# Fitting a helical minibinder to a YdhG-like domain

A loop tryptophan is the landmark of the binding site on this YdhG-like domain-containing protein from the Terrabacteria group. A 65-residue minibinder was modelled with its second helix lying across that residue and the neighboring strands and loops.

Target sequence: MELTGRDVDEFLATLDGPFVDSMRALDAIISEVFAGVTRELWEGVFWGGTEQQIIGYGHTVIARPGKPTVEWFVVGLARQKNHLSVYVNAADENGSLVQQYKGRLGKVKVSSAAITFASIDALELDAFRALLQDAARLTPDAT

Starting binder sequence: SSSRFVREIASALLKLAQGGSNEEAQQFVIVYLIELQRRKGEGNKEVKKIIEALLKLFDKLVDNQ

This is the structural model for those sequences.
């Protein structure tokens, strides 16, 4: 995965297929909550996975003793072949935020750090905004 | 503050080592590395061991691309 320098607004404007409206609406919601942090496109093969294009919100790092640091995002928005994913890399003493919101987010599957759903209509939007606000509060050092 | 949080992470790591998907392991490792490294200066021996275990898994995910 790498930062290609491709403009996120241009990427969204040139999207096609069944997820365009959901992707643009989700970007608007996430950008509102994560206003003022880095918003950038990540492209390539995810670690151990397939080719992806992920809009990342909030720049952070993972330190590795004796190795280069790895740059990463706090929130990631991706379209997949048959669904949408939102990654939320925030946790507290009670576990990952997405796990703490399980059952409140609508018709979604919840994993360790992501939610997966068919369209924006599957989300309980007030709870989704609350999740994002908690993620922003828990990651004040993200640029 | 409580060692319950650390024990729950250790238990989840064992479950992932036994049969978790690559995507699930990736998500688990990334979110908890970010959180535990954000807690600068809170290193007891348990937390340091958990960070070391997460980093070993993270390096396998990064190196297996």
């Amino acid at each position: 995965m790498e930062l290609t320098g491709r403009d996120v607004d241009e990427f969204l404007a040139t999207l096609d297929g069944p997820f365009v409206d959901s992707m643009r609406a989700l970007d608007a919601i996430i950008s509102e909550v994560f206003a003022g942090v880095t918003r950038e496109l990540w492209e390539g093969v995810f670690w151990g996975g397939t080719e992806q294009q992920i809009i990342g919100y909030g720049h952070t790092v993972i330190a590795r003793p004796g190795k280069p640091t790895v740059e990463w995002f706090v929130v990631g928005l991706a379209r997949q072949k048959n669904h949408l994913s939102v990654y939320v890399n925030a946790a507290d003493e009670n576990g990952s935020l997405v796990q703490q919101y399980k059952g409140r987010l609508g018709k979604v599957k919840v994993s360790s750090a992501a939610i997966t759903f068919a369209s924006i209509d599957a989300l309980e939007l007030d709870a989704f905004r609350a999740l994002l606000q908690d993620a922003a509060r828990l990651t004040p050092d993200a640029t | 503050s409580s060692s319950r949080f650390v024990r729950e992470i250790a238990s989840a790591l064992l479950k992932l080592a036994q049969g978790g998907s690559n995507e699930e392991a990736q998500q688990f490792v990334i979110v908890y590395l970010i959180e535990l490294q954000r807690r600068k200066g809170e290193g007891n021996k348990e937390v340091k061991k958990i960070i070391e275990a997460l980093l070993k898994l993270f390096d396998k995910l990064v190196d297996n691309q």

All structures and binding effects here are computed estimates that await experimental confirmation. Each mutant was made from, and compared with, the working design, meaning the best binder up to that point.

## Q27W

Binder Gln27, in helix 2, hydrogen-bonded to target Ser111 and the backbone of Ser112, Ala113 and Ala114. With tryptophan there, predicted binding was greatly reduced. The ring lay against target Phe46, Trp72, Phe73 and Tyr87, but this packing apparently could not repay the lost hydrogen bonds.

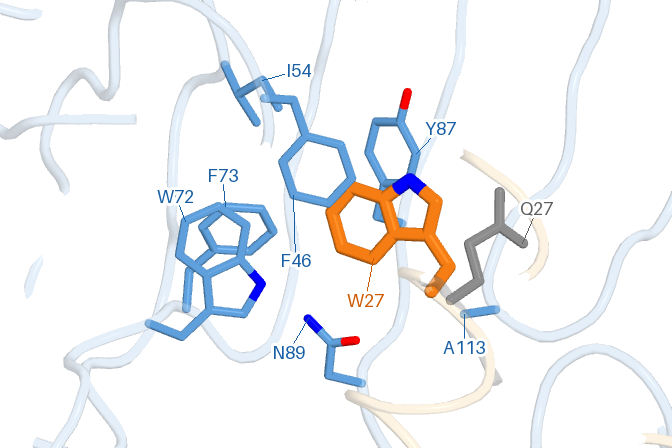
Q27W, with the old side chain in gray, the new one in orange and target residues, including Phe46, Trp72 and Tyr87, in blue. In every panel, a dashed line is a polar contact in that particular model; the description keeps to bonds found in a majority of the models.

## I30N

Binder Ile30 rested against target Trp47 and Trp72. The asparagine mutant was predicted to bind far worse. It still touched both rings and added target Asn89, suggesting that the cost lay in placing a polar amide on a hydrophobic surface.

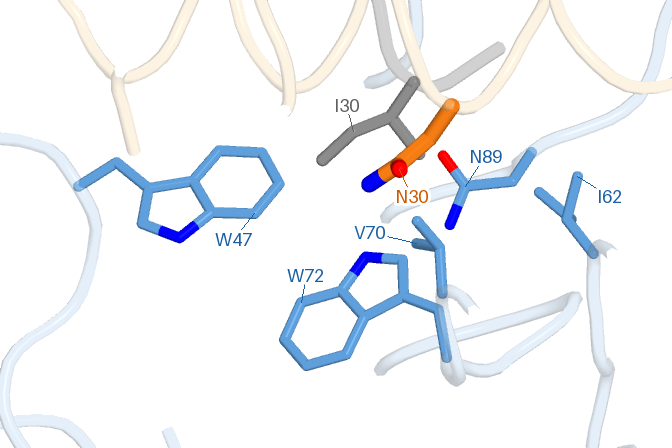
I30N near target Trp47, Trp72 and Asn89.

## K15R

Lys15, in binder helix 1, had no lasting contact with the target. Arginine left predicted binding essentially unchanged. It found no partner either, and was not kept.

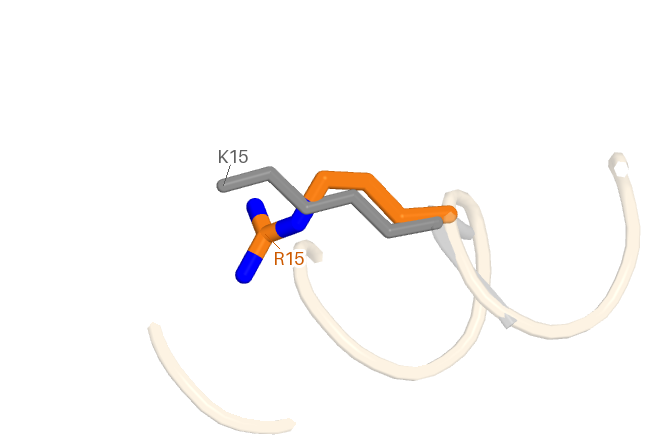
K15R, with no target residue near enough to draw.

## D63E

Asp63, in binder helix 3, only grazed target Lys67. Lengthening it to glutamate made little difference to predicted binding, so aspartate stayed. A salt bridge to Lys67 did form, but such pairs often gain little when they compete with water.

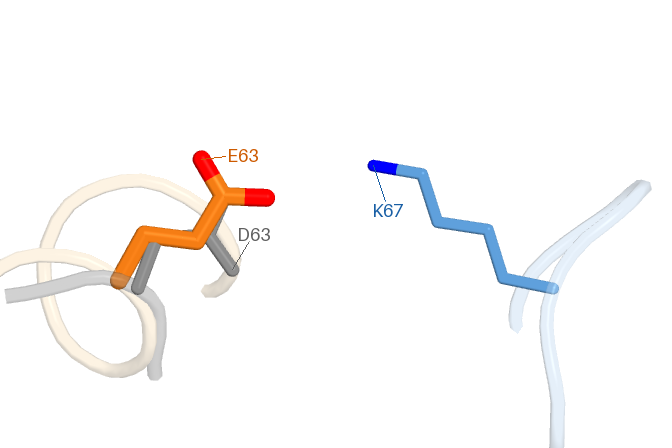
D63E beside target Lys67.

## V31T

Binder Val31 nestled among target Asn89, Ala90, Ser96 and Ala113. Threonine sharply reduced predicted binding, and the binder could not be placed reliably. The two side chains are similar in shape, so exchanging a methyl for a hydroxyl in a snug site was the likely problem.

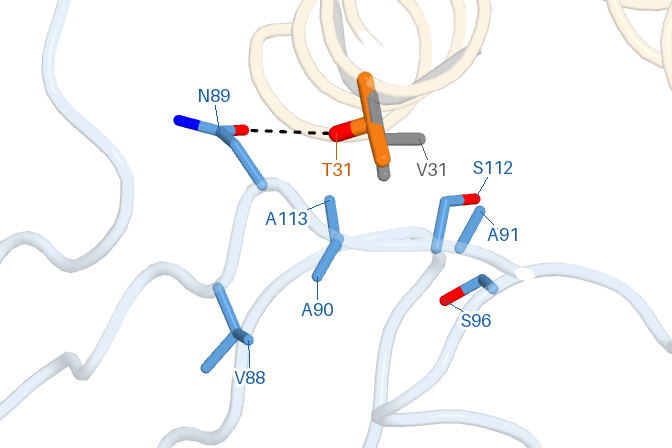
V31T with target Asn89, Ala90, Ser96 and Ala113.

## N22K and I30W

Binder Asn22 brushed target Trp47, while Ile30 contacted target Trp47 and Trp72. This double mutant was predicted to bind much worse. Lys22 made no stable contact, and Trp30 met target Ile62, Val70, Trp72 and Asn89 but not Trp47. The ring may have been too bulky, although its effect was not isolated.

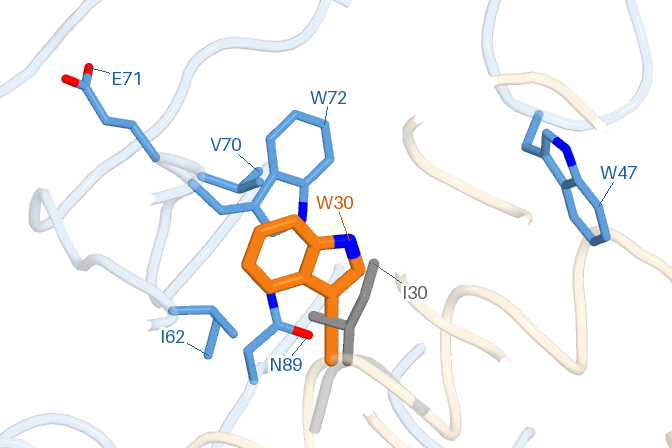
I30W among target Trp47, Ile62, Val70 and Trp72.

## F5Q, Q27E and E35Y

Binder Phe5 lay against target Asp92 and Glu93, Gln27 bonded to the target's Ser111–Ala114 segment, and Glu35 touched target Ala91. Together the changes improved predicted binding, and this mutant replaced the starting binder as the working design.

Gln5 and Tyr35 hydrogen-bonded to the target backbone at Asp92 and Glu93, respectively, and the tyrosine also covered Ala91 and Asp92. Glu27 kept most of the glutamine's bonds, as suits a carboxylate facing hydroxyl and backbone NH donors. Any of the three could have contributed.

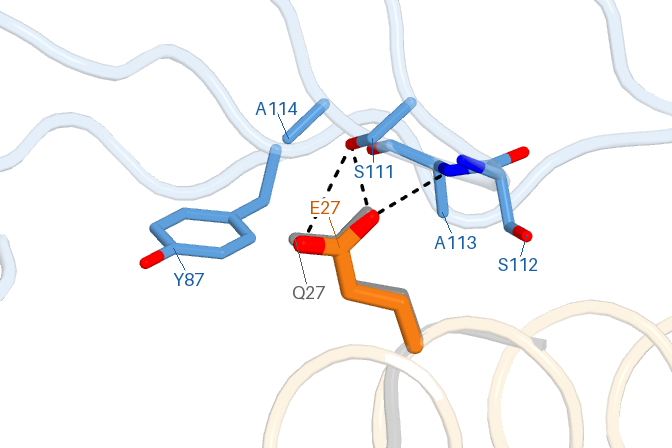
Q27E beside target Tyr87 and Ser111 through Ala114.

## Q26M

Binder Gln26 leaned on target Trp47 and hydrogen-bonded to its backbone. Methionine was predicted to bind better and was carried forward. It gave up the bond but contacted both Phe46 and Trp47, probably because a flexible thioether fits well against aromatic rings. Binder Glu23 also gained contacts with target Phe46, Gly49 and Thr50.

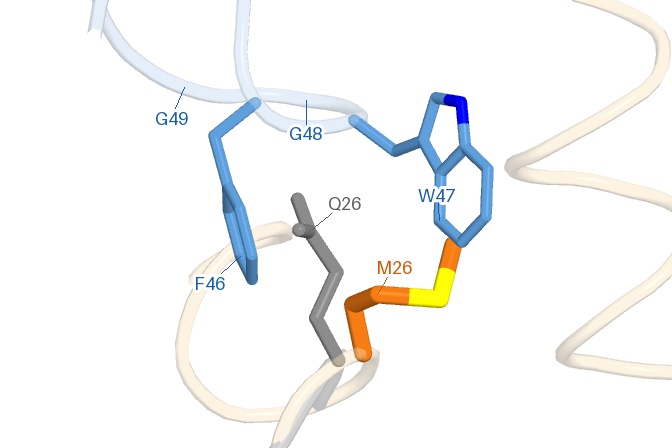
Q26M next to target Phe46, Trp47, Gly48 and Gly49.

## E24N and F58L

Binder Glu24 now had no regular partner, whereas Phe58, in helix 3, touched target Ile62, Arg64 and Val70. Predicted binding was reduced in this mutant. Asn24 remained unengaged, and Leu58 reached only Arg64. Lost hydrophobic coverage is a plausible cause, though the changes were not separated.

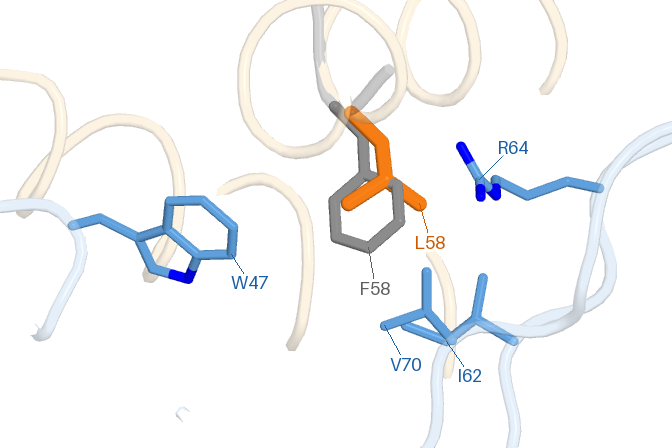
F58L near target Ile62, Arg64 and Val70.

## E27Y and R38I

Binder Glu27 bonded to the target's Ser111–Ala114 segment, while Arg38 hydrogen-bonded to target Thr60 and formed a salt bridge with Asp141. Replacing both reduced predicted binding. Tyr27 lay against target Phe46 and Tyr87, and Ile38 against target Asp92 and Glu93. Both positions had traded polar bonds for packing, and either could explain the decline.

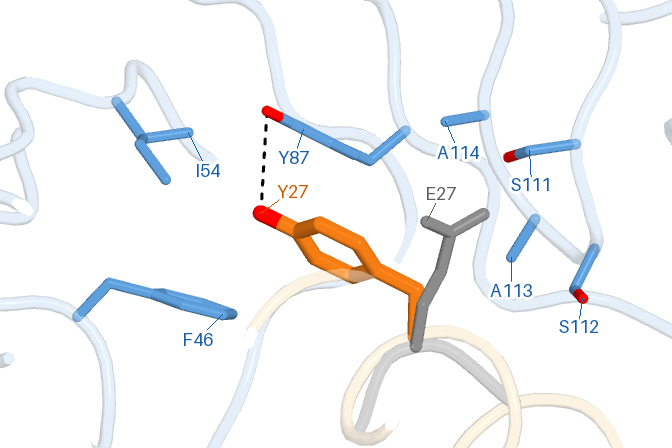
E27Y with target Phe46, Tyr87 and Ser111 through Ala114.

## N22R, E27Q and I30V

Binder Asn22 touched target Gly48, Glu27 held the target's Ser111–Ala114 segment, and Ile30 met target Trp47, Ile62 and Trp72. The combination was predicted to bind worse. Arg22 reached Trp47 and Gln27 retained most of the hydrogen bonds, but Val30 touched neither tryptophan, and binder Gln5 lost its contacts. Several small losses may have added up.

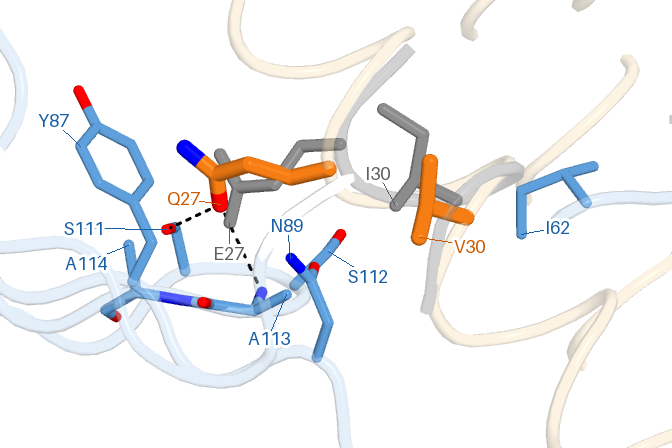
E27Q and I30V near target Ile62, Tyr87, Asn89 and Ser111.

## A25L, Y32H and R39H

Of these three binder positions, only Tyr32 engaged the target, through a hydrogen bond to the Ser96 backbone. Predicted binding was about the same, and the changes were set aside. None of the new residues made a persistent contact, which suggests that the bond was dispensable.

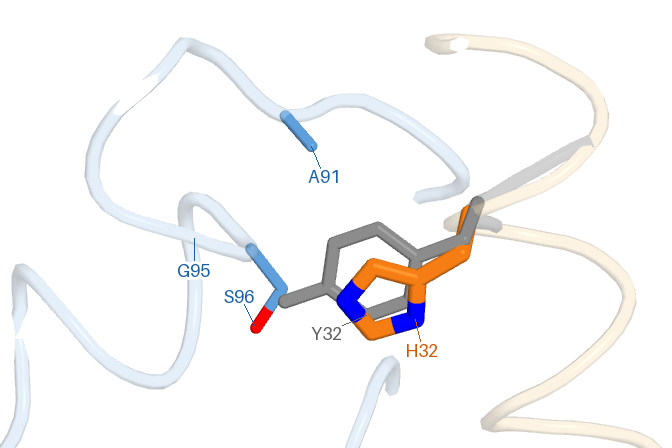
Y32H beside target Ala91, Gly95 and Ser96.

## I30V

Binder Ile30, in contact with target Trp47, Ile62 and Trp72, was next shortened on its own. Predicted binding was effectively unchanged, and isoleucine stayed. Valine kept Trp47 and Ile62, so a slightly smaller aliphatic group apparently sufficed. This change alone was therefore unlikely to explain the decline seen with N22R and E27Q.

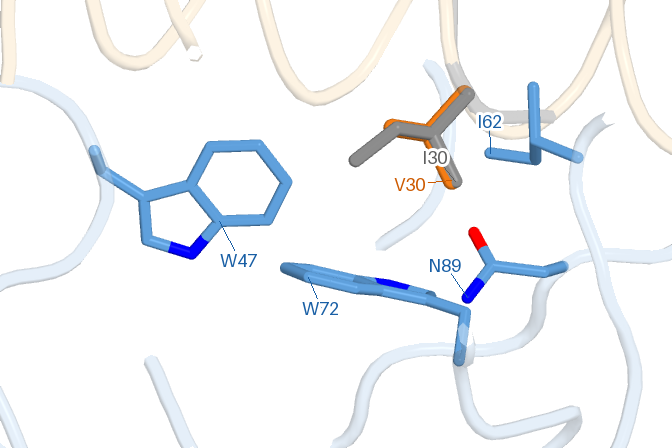
I30V among target Trp47, Ile62, Trp72 and Asn89.

## F28E, V31Q and Y35E

Binder Phe28 touched target Ser112, Val31 sat against target Asn89, Ala90 and Ala113, and Tyr35 lay along target Ala91–Glu93. A large drop in predicted binding followed. Glu28 scarcely reached Ser112, while Gln31 and Glu35 bonded to the target backbone at Ala90 and Ser96. These bonds probably could not offset the loss of nonpolar surface, an echo of V31T, although the blame cannot be assigned to one change.

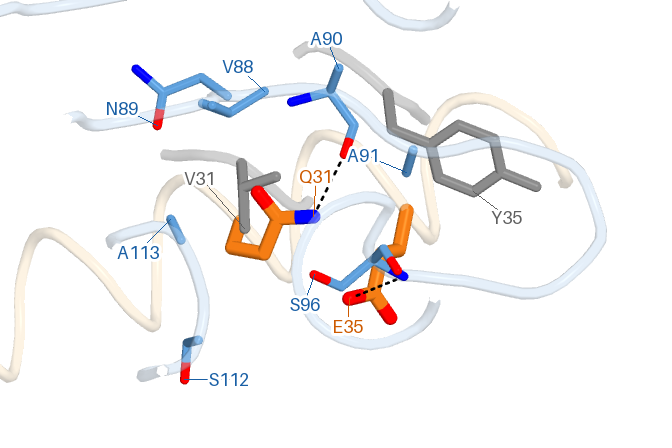
V31Q and Y35E near target Ala90, Ala91, Ser96 and Ala113.

## Q37W, R38H and V62Y

Binder Gln37 bonded to the backbone of target Ala63, Arg38 paired with target Thr60 and Asp141, and binder Val62 touched target Trp47. The mutant was predicted to bind far worse. Trp37 bonded to target Val61 instead, His38 lacked the salt bridge, and Tyr62 still met Trp47. Lost polar bonds and the strain of fitting three rings may both have mattered.

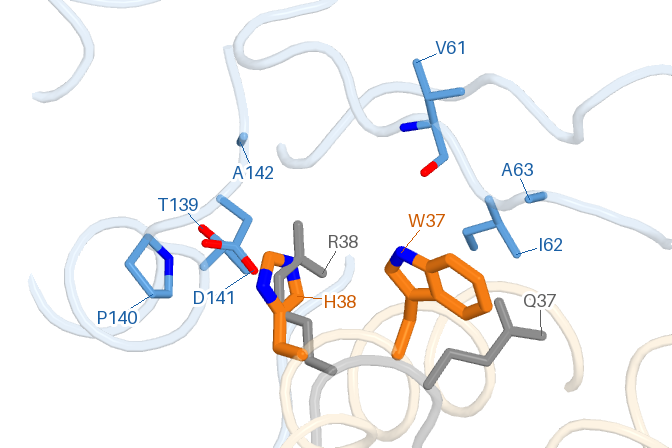
R38H and Q37W with target Val61, Ala63, Pro140 and Asp141.

## K40E and G41R

Neither Lys40 nor Gly41, at the end of binder helix 2, had a stable target contact. Predicted binding improved, and both changes entered the working design. Arg41 formed a salt bridge with target Asp141, while binder Arg38 left that residue and bonded to the backbone of target Leu138. This arrangement may explain the gain, though Glu40, which made no contact, could have helped indirectly.

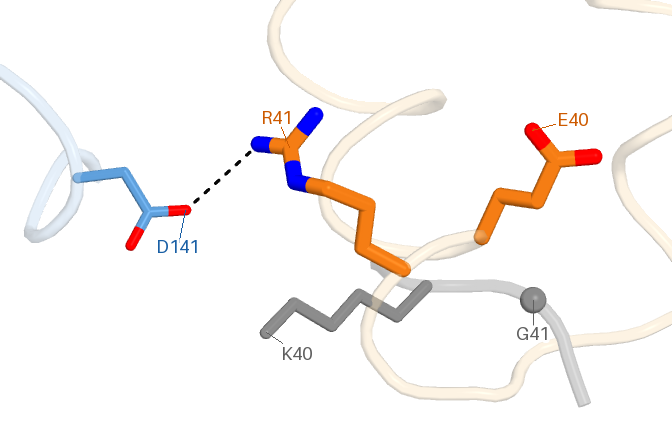
G41R and K40E near target Asp141, with the old binder laid onto the new pose.

## D63E in the new background

Binder Asp63 by now formed salt bridges with target Arg64 and Lys67. Glutamate again left predicted binding about level and was not adopted. It paired only with Lys67, suggesting that the exact pairing mattered little.

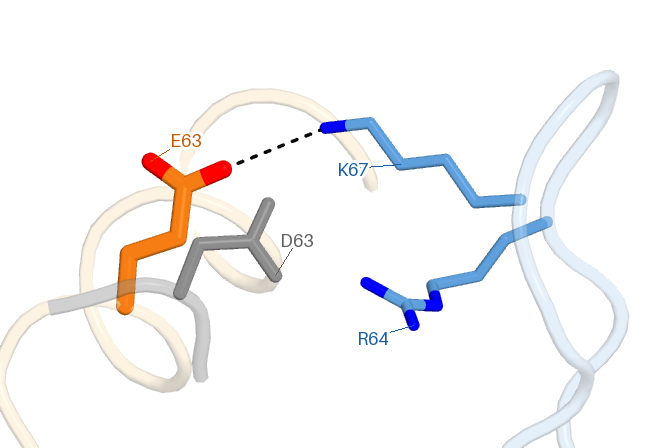
D63E beside target Arg64 and Lys67.

## I30V and V62I

Binder Ile30 contacted target Trp47, Ile62, Trp72 and Asn89, while binder Val62 only skimmed target Trp47, Arg64 and Val70. The mutant was predicted to bind about as well and was not kept. Val30 retained target Ile62 and Trp72, and the new isoleucine met Trp47, perhaps making up for the contact that valine had lost.

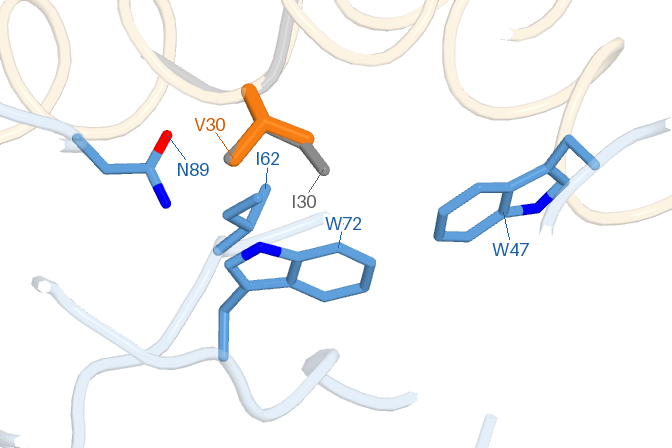
I30V with target Trp47, Ile62, Trp72 and Asn89.

## What the target wants from a binder

The best design carried F5Q, Q26M, Q27E, E35Y, K40E and G41R. It was predicted to bind far better than the starting binder, with a confidently modelled interface.

Final binder sequence: SSSRQVREIASALLKLAQGGSNEEAMEFVIVYLIYLQRREREGNKEVKKIIEALLKLFDKLVDNQ

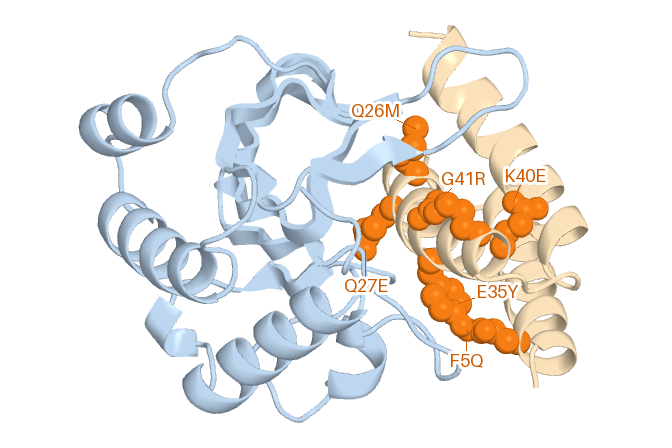
The final complex, with the target in pale blue, the binder in pale orange and the side chains that differ from the start as orange spheres.

The predictions favor a nonpolar center on binder helix 2: methionine at 26 against target Phe46 and Trp47, isoleucine or valine at 30 on the patch around target Ile62, and valine at 31 beside target Ala90 and Ala113. Phe58 on binder helix 3 appears to extend that surface.

Around this center, they favor well-placed polar groups, chiefly glutamate or glutamine at 27 to bond with the target's Ser111–Ala114 segment. Binder Gln5 and Tyr35 along the target's Ala91–Glu93 loop, and arginines at 38 and 41 near target Leu138 and Asp141, are also favored, though only on the evidence of combined changes.

The predictions argue against aromatic rings at 27, polar side chains at 30 or 31, and probably a bulky ring at 30. The changes tried at binder positions 15, 25, 32, 39 and 63 made little predicted difference, even when one added a salt bridge.